User: The target is transcription elongation factor 1 homolog, from Protostomia.

Target sequence: MGRRKSKRKPPPKKKLTEPLAEQFNCPFCSYNSSCEVKMDKRRNLAKITCRVCQEDFKTIIHYLSEPIDVYNDWIDMCEAKN

Starting antibody Fv: VH: QVQLQQSGPGLVKPSGTLSLTCAVSGASLSRGQQWSWVRQSPGRGLEWIGGIIVGVMRSYSPSLKSRVTMSVDQPKNQFSLHLTSVTAADTAVYYCARSYNNTTYWGQGTLVTVSS VL: DIQLTQSPSSLSVSVGDRVTITCRASQAIALALAWYQQKPGKAPKLLLYAASDLQSGVPSRFSGSGSGTDFTLTISSLQPEDFATYYCQHSSRKHFFGGGTKVEIK

This is the structural model for those sequences.
């Protein structure tokens, strides 16, 4: 009776939530997971939009950019205007 | 548990400055939160005065912006309201508030009376 | 600037009644509308956010609907503890409150 063969299986992946796990809390209306990033790496453009209050931000991205980088750029842009 | 404790004088003379402070416990003043002041009088209902969205911006009610200043003291974990040139129309109950993660927490309220 | 107009300004109702309160925005505000309940001497209490999402701990007899400019708060069967003043609020970069609706015992 062998052990279950491998201890090297990858961790379980979040199934349906992985595409939606790229949602962020809106800094303006404070609603949870209301901001979604849409990235077009072929055009080097991204847009983050709050689905509740419709505040948005557009920025230039690179092929290594991730949704969190877009969110942080948005927050940094707001801080610079303070 | 997040608590907001208000302090400041309840009586202010006309043409003077209304000053209130909100001390926060159970959370730090940090990026991505809204910290605001709201007032309420019998004739005017609830009125947003202004707010600080930490790491984003400060914003004030258009009708009050010429007289309003808000500030944050992160070491003391406090934020404050200053309203200048007050008149009897500024007599109200003043609340501080924090909005984060679909939840709004309120201070206890401070009645400020503008009277000679 | 956004104006929020609540209707009616007051209601006289009985326990068990269905209550409907409306809030109209002067321009489209998507889903960015909240509903608050306030009792005398107390801070406002959040009931609903994002037009229709029920805040944790709020009874399911409270519901909200609307998008854009026209929003509704409904209490399906009024309870004694529901006599209060209700406010709508829009929040984005700036915040705006409606004028309030006082729900009182008939």
């Amino acid at each position: 009776m062998g052990r279950r063969k491998s201890k090297r299986k990858p961790p379980p992946k979040k199934k349906l939530t992985e595409p939606l796990a790229e949602q962020f809390n809106c800094p303006f209306c404070s609603y949870n997971s209301s901001c979604e990033v849409k990235m077009d790496k072929r055009r080097n453009l991204a847009k983050i939009t709050c689905r509740v209050c419709q505040e948005d931000f557009k920025t230039i991205i690179h092929y290594l950019s991730e949704p969190i980088d877009v969110y942080n750029d948005w927050i940094d842009m707001c801080e610079a205007k303070n | 548990q997040v608590q907001l404790q208000q302090s400041g004088p309840g009586l202010v003379k006309p043409s003077g400055t209304l000053s209130l402070t909100c001390a926060v416990s159970g959370a730090s003043l940090s990026r991505g939160q809204q910290w605001s002041w709201v007032r309420q009088s019998p004739g005017r209902g609830l009125e947003w005065i202004g707010g600080i969205i930490v790491g984003v911006m400060r914003s004030y009610s258009p009708s009050l912006k010429s007289r309003v200043t808000m500030s944050v003291d992160q070491p003391k974990n406090q934020f404050s309201l200053h309203l200048t040139s007050v008149t009897a129309a500024d007599t109200a109950v003043y609340y501080c508030a924090r909005s984060y993660n679909n939840t709004t927490y309120w201070g206890q309220g401070t009645l400020v009376t503008v009277s000679s | 600037d956004i104006q929020l107009t609540q209707s009616p300004s007051s209601l006289s109702v009985s326990v068990g009644d269905r209550v409907t309160i409306t809030c109209r925005a002067s321009q489209a505000i998507a889903l960015a509308l909240a509903w608050y309940q306030q009792k005398p001497g107390k801070a406002p209490k959040l009931l609903l956010y994002a037009a229709s999402d029920l805040q944790s701990g709020v009874p399911s007899r409270f519901s909200g609907s609307g998008s854009g400019t026209d929003f509704t708060l409904t209490i399906s069967s009024l309870q004694p503890e529901d006599f209060a003043t209700y406010y709508c609020q829009h929040s984005s970069r700036k915040h705006f409150f409606g004028g309030g609706t006082k729900v009182e015992i008939k």

Every structure and binding outcome here is predicted, and none is measured.

With H: and L: marking the binder's sequentially numbered heavy and light chains, and target residues unprefixed, the first round makes H:Y100→S, L:A32→V and L:S91→V. Is binding stronger or weaker?

Model: Weaker, by prediction. Originally, L:A32 sits against V52 and C53, hydrogen-bonding with V52 backbone to backbone, while H:Y100 and L:S91 only graze the target. The variant cannot be placed reliably, so no single mutation can be blamed.

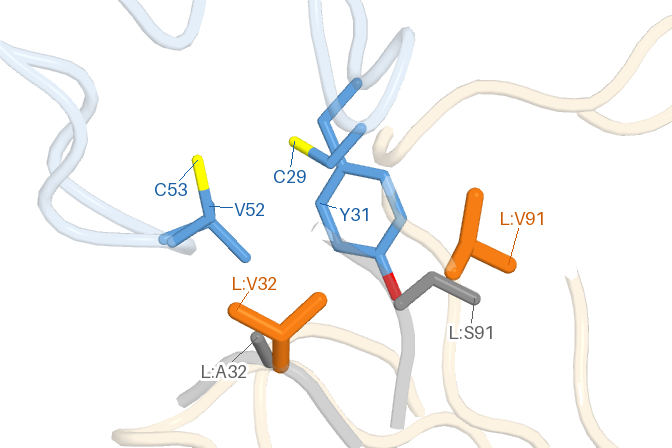
L:A32→V and L:S91→V near C29, Y31, V52 and C53, with old side chains gray, new ones orange and target residues blue. These views use one predicted model apiece and draw its polar contacts as dashes; the text follows the consensus of the predictions, so the two can differ.

User: After H:M57→K, H:N102→Q and L:A30→M, does the binder attach better?

Model: No, it is predicted to attach less well. Beforehand, H:M57 rests on F28, H:N102 engages S30, Y31 and N32, and L:A30 meets Q54. The new pose is too uncertain to show which contacts survive.

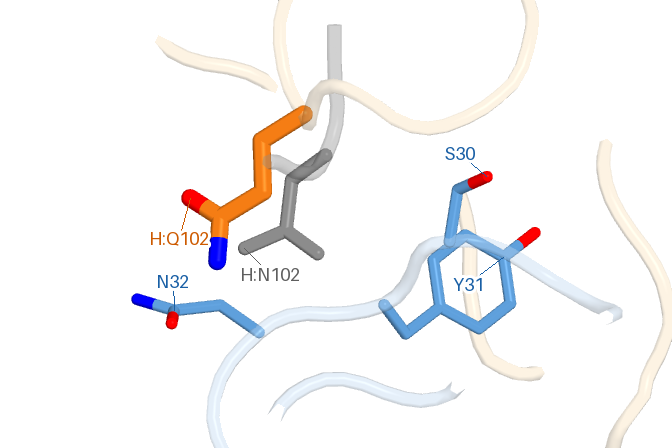
H:N102→Q overlaid on the earlier pose, beside S30, Y31 and N32.

User: Does the variant with H:I53→S, H:G55→W and H:N102→D outperform the starting design?

Model: No, predicted performance is on par, so the start stays. H:S53 loses isoleucine's contacts with P27 and F28, H:D102 merely brushes S30, and H:W55 grazes E79. A new hydrogen bond from the H:R58 backbone to N82 may partly compensate.

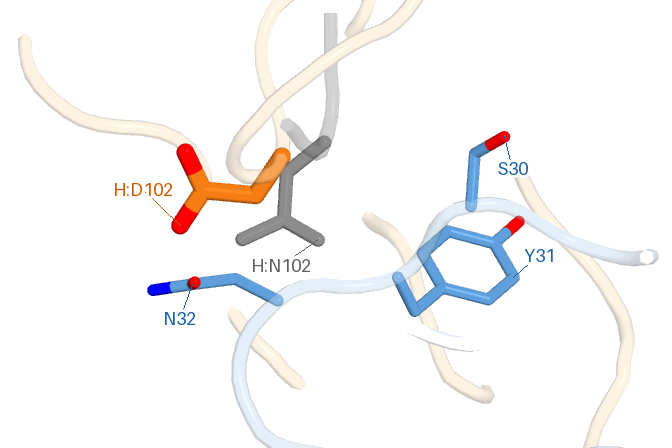
H:N102→D beside S30, Y31 and N32.

User: Is binding stronger or weaker with L:I29→Y?

Model: Weaker, in the prediction. L:I29 hardly reaches V52, and the variant has no dependable pose, so the contacts leave this unexplained.

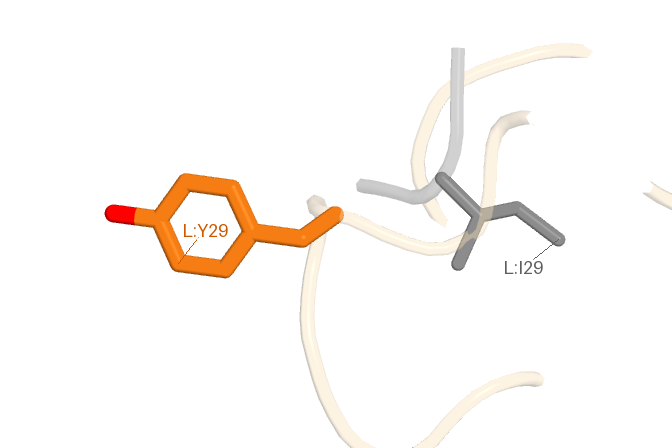
L:I29→Y, with no target residue close enough to draw.

User: Does L:A30→G help the binder attach?

Model: No, modelled attachment is about as before, and alanine stays. Removing its methyl group loosens contact with Q54. Elsewhere, L:S92 gains contact with C53, while H:R31 and H:I53 lose some of theirs.

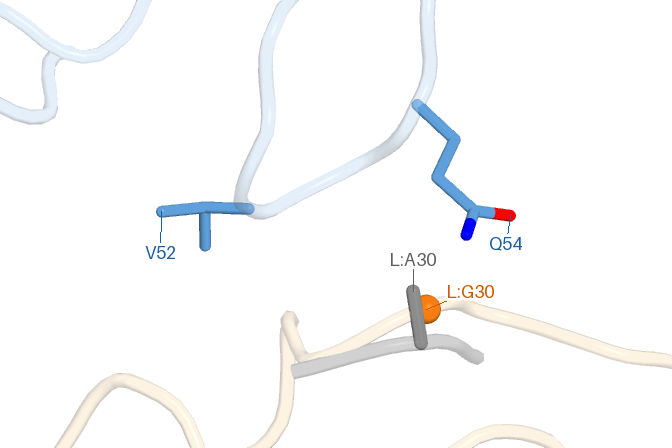
L:A30→G beside V52 and Q54.

User: Does H:G32→L outperform the starting design?

Model: Yes, it is predicted to, and it becomes the best design so far. Glycine has no lasting contact, whereas leucine lies against I75 on a target helix, plausibly burying nonpolar surface. Hydrogen bonds also form from H:Q34 to S30 and from the H:R58 backbone to N82, though H:N102 loses its bond with S30.

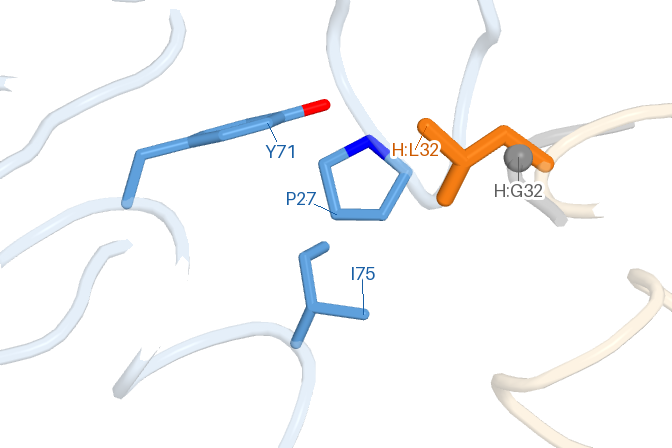
H:G32→L beside P27, Y71 and I75.

User: Which describes binding after L:R93→I, stronger or weaker?

Model: Weaker, as computed, so arginine stays. Both side chains lean on F28, but only arginine forms a salt bridge with E55. Losing that charge pair probably hurts in this setting, and the new H:Q34 and H:R58 bonds disappear too.

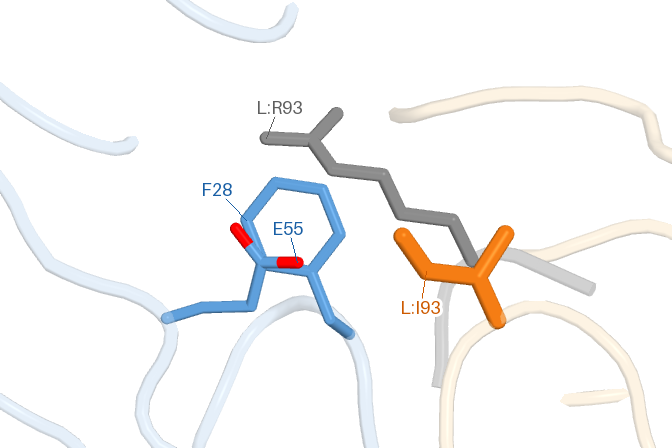
L:R93→I beside F28 and E55.

User: After H:R31→N, H:G55→K and H:S99→L, is attachment better?

Model: No, predicted attachment is poorer. H:N31 gives up arginine's contact with I75 and its salt bridges to D76 and E79, and H:L32 leaves I75. H:K55 reaches E79, while H:L99, like serine, only grazes S30. A looser hold on the helix is a plausible cause, though the mutations are not separated.

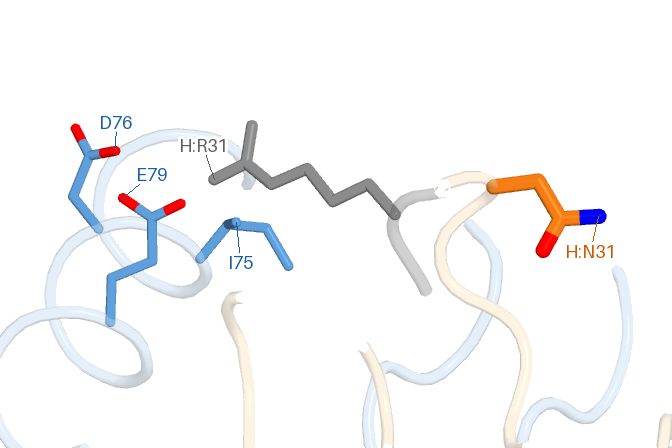
H:R31→N beside I75, D76 and E79.

User: Does L:H95→R outperform the best design so far?

Model: Yes, by prediction, and it is carried forward. Histidine makes no stable contact, but the longer arginine hydrogen-bonds to the backbones of F28 and C29. Its donor groups likely suit this loop's carbonyls. L:S91 also engages Y31, while H:Q34 loses its bonds to F28 and S30.

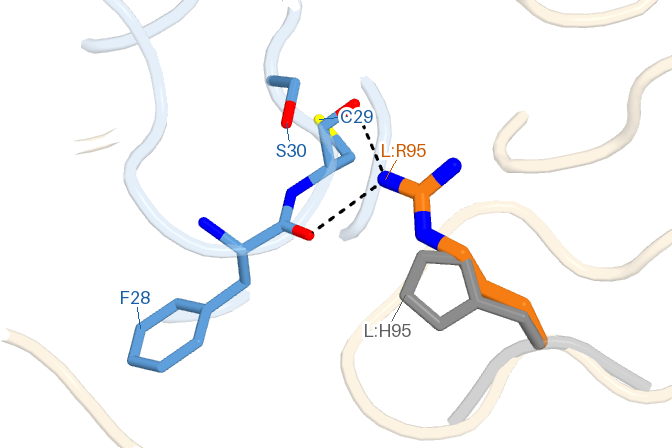
L:H95→R beside F28, C29 and S30.

User: Is binding stronger or weaker with H:S59→I?

Model: Neither; it is predicted to be about equal, so serine stays. Neither residue holds a contact with the target, which fits that result.

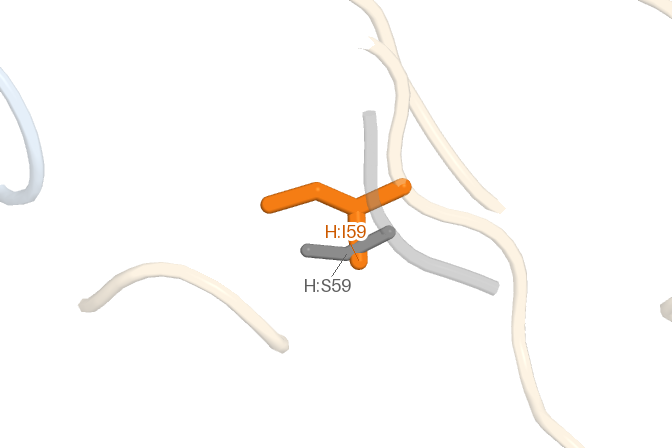
H:S59→I, with no target residue close enough to draw.

User: Do H:N102→Y, L:A50→L and L:S92→D improve attachment?

Model: No, predicted attachment is far worse. Beforehand, H:N102 fits against Y31 and N32 and bonds to the N32 backbone, L:A50 meets V52, and L:S92 lies near E55. Crowding or repulsion between acids could contribute, but without a trustworthy pose both remain guesses.

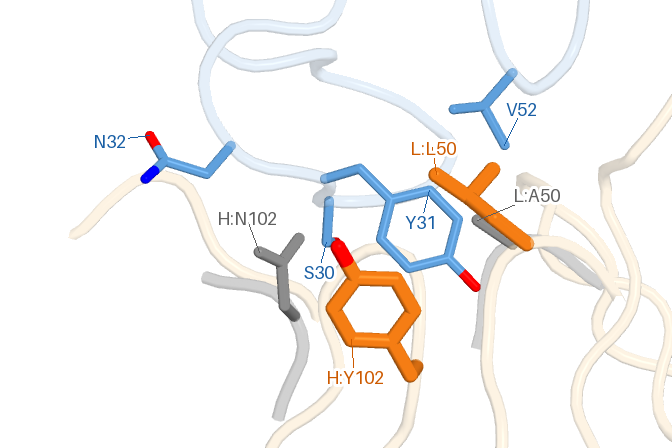
H:N102→Y and L:A50→L overlaid on the earlier pose, beside S30, Y31, N32 and V52.

User: Does H:N102→D alone outperform the best design so far?

Model: No, it is predicted to underperform. Contact with Y31 and N32 vanishes, perhaps because aspartate lacks asparagine's amide donor for the N32 backbone. It loses these contacts in the third round too, where the accompanying mutations or different background may mask the cost.

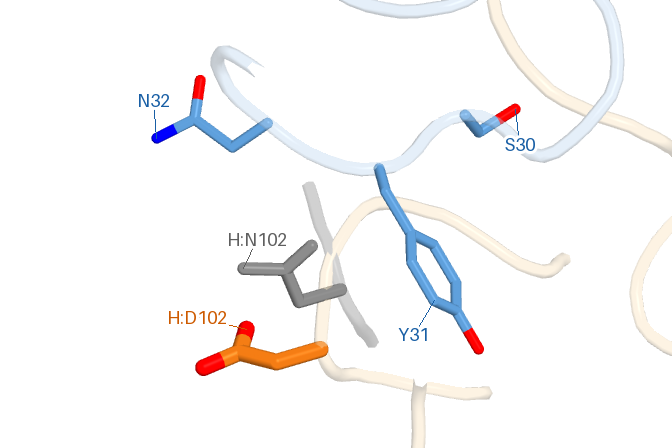
H:N102→D beside S30, Y31 and N32.

User: With L:I29→Y, L:L31→Q and L:R93→V, is binding stronger or weaker?

Model: Far weaker, by prediction, with no reliable pose. The mutations replace the leucine lying against V52 and the arginine paired with E55. L:I29→Y is already unfavorable alone, but each mutation's share here is unknown.

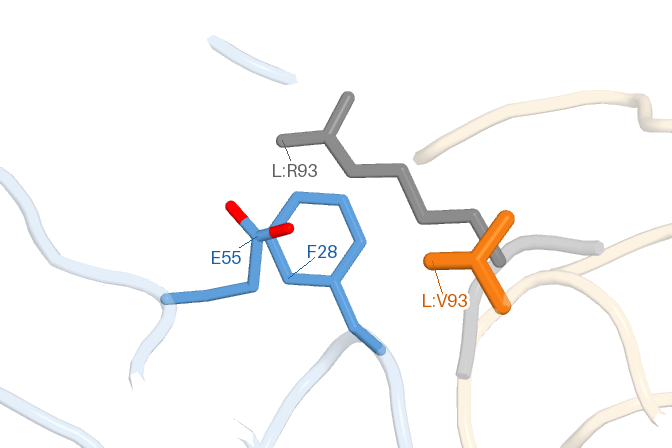
L:R93→V beside F28 and E55.

User: After H:Q34→Y and H:S99→Y, does the binder attach better?

Model: Yes, it is predicted to, and both are kept. H:Y34 only skims P27, F28 and S30, while H:Y99 turns a light touch on S30 into a backbone hydrogen bond. H:L32 gains Y71 and H:N102 regains its S30 bond, so the rings may help by settling neighboring loops.

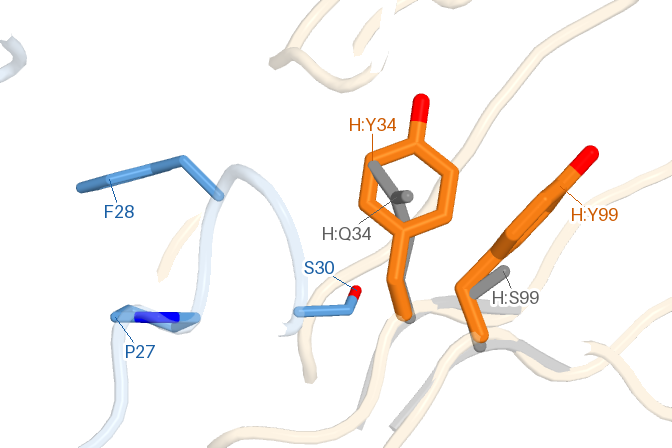
H:Q34→Y and H:S99→Y beside P27, F28 and S30.

User: Does H:Y100→E outperform the best design so far?

Model: No, computed performance is on par, so it is not adopted in this round. Both side chains only brush S30, suggesting that their chemistry matters little there.

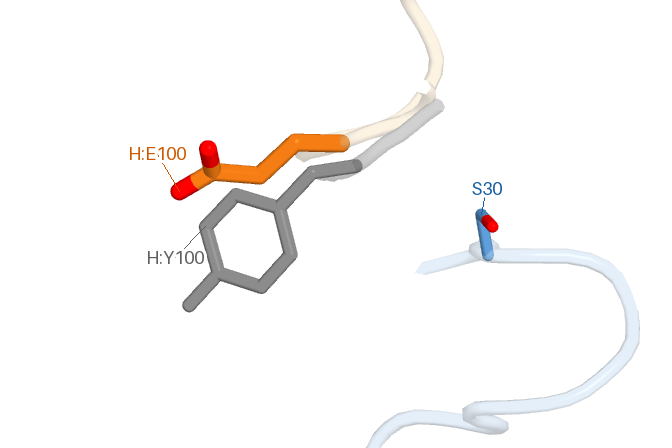
H:Y100→E beside S30.

User: Is binding stronger or weaker with H:Y100→E, L:Y49→K and L:R93→I together?

Model: Stronger, as predicted, and all three are carried forward. H:E100 still brushes S30, L:K49 keeps tyrosine's contact with Y31, and L:I93 loses the E55 salt bridge. These contacts don't explain the gain, especially as L:R93→I alone is unfavorable earlier. A shifted fit may contribute, since H:V56 now meets I75 and H:M57 meets N82.

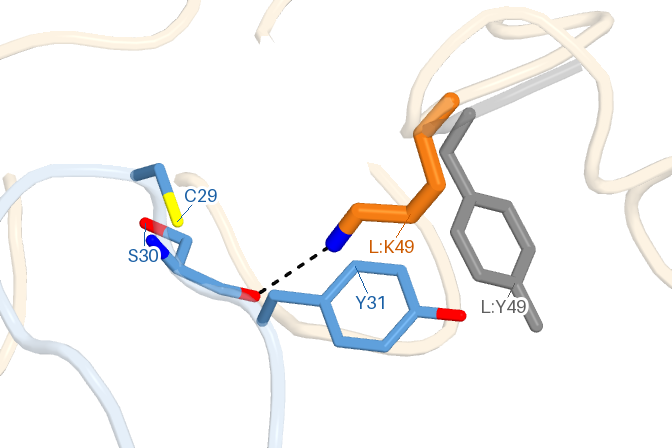
L:Y49→K beside C29, S30 and Y31.

User: Do H:R58→T, L:K49→Y and L:S91→L improve attachment?

Model: Yes, predicted attachment improves, and all three are kept. H:T58 preserves the bond to N82, which uses the binder's backbone. The restored L:Y49 rests on Y31, as lysine does, and adds a hydrogen bond to the C29 backbone. L:L91 offers C29 more nonpolar surface than serine. Their individual contributions are not isolated.

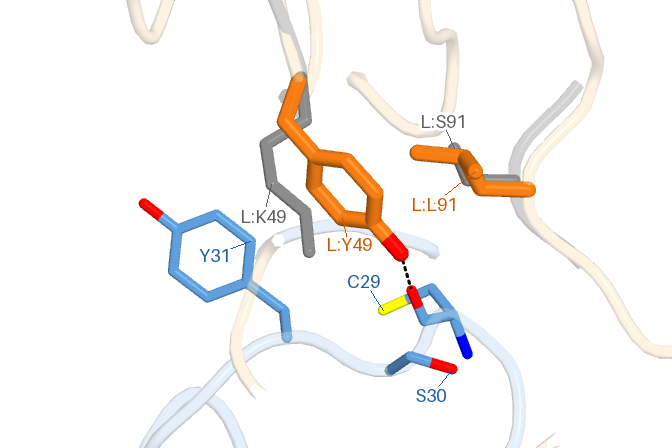
L:K49→Y and L:S91→L beside C29, S30 and Y31.

User: Which design is best overall?

Model: This latest one, predicted to bind far better than the start, with a confidently modelled interface. It carries H:G32→L, H:Q34→Y, H:R58→T, H:S99→Y, H:Y100→E, L:S91→L, L:R93→I and L:H95→R.

Final sequence: VH: QVQLQQSGPGLVKPSGTLSLTCAVSGASLSRLQYWSWVRQSPGRGLEWIGGIIVGVMTSYSPSLKSRVTMSVDQPKNQFSLHLTSVTAADTAVYYCARYENNTTYWGQGTLVTVSS VL: DIQLTQSPSSLSVSVGDRVTITCRASQAIALALAWYQQKPGKAPKLLLYAASDLQSGVPSRFSGSGSGTDFTLTISSLQPEDFATYYCQHLSIKRFFGGGTKVEIK

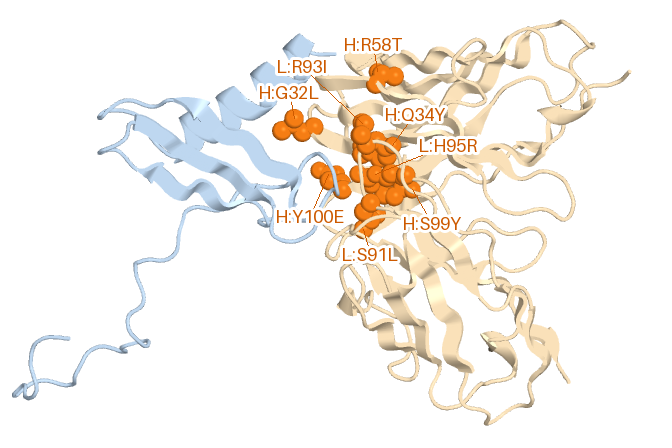
The final complex, with the target pale blue, the binder pale orange and side chains that differ from the start as orange spheres.

User: What does this target want from a binder?

Model: The predictions favor nonpolar side chains against the helix, with H:L32 on Y71 and I75 and H:V56 on I75 and C78, alongside positive H:R31 paired with E79.

Along the loop from P27 to N32, they favor hydrogen-bond donors that reach the backbone: L:R95, H:N102 and L:Y49. Nonpolar H:I53 and L:L91 cover P27, F28 and C29, while L:A30, L:L31 and L:A32 meet the stretch from V52 to Q54. Single mutations most directly support H:L32, L:R95 and H:N102; H:Y34 and H:Y99 are supported only as a pair.

They disfavor L:I29→Y and H:N102→D alone and, less decisively, combinations that remove H:R31 or enlarge H:N102, L:A32 or L:A50. The E55 salt bridge depends on context: removing it alone lowers predicted binding, yet the best design does without it.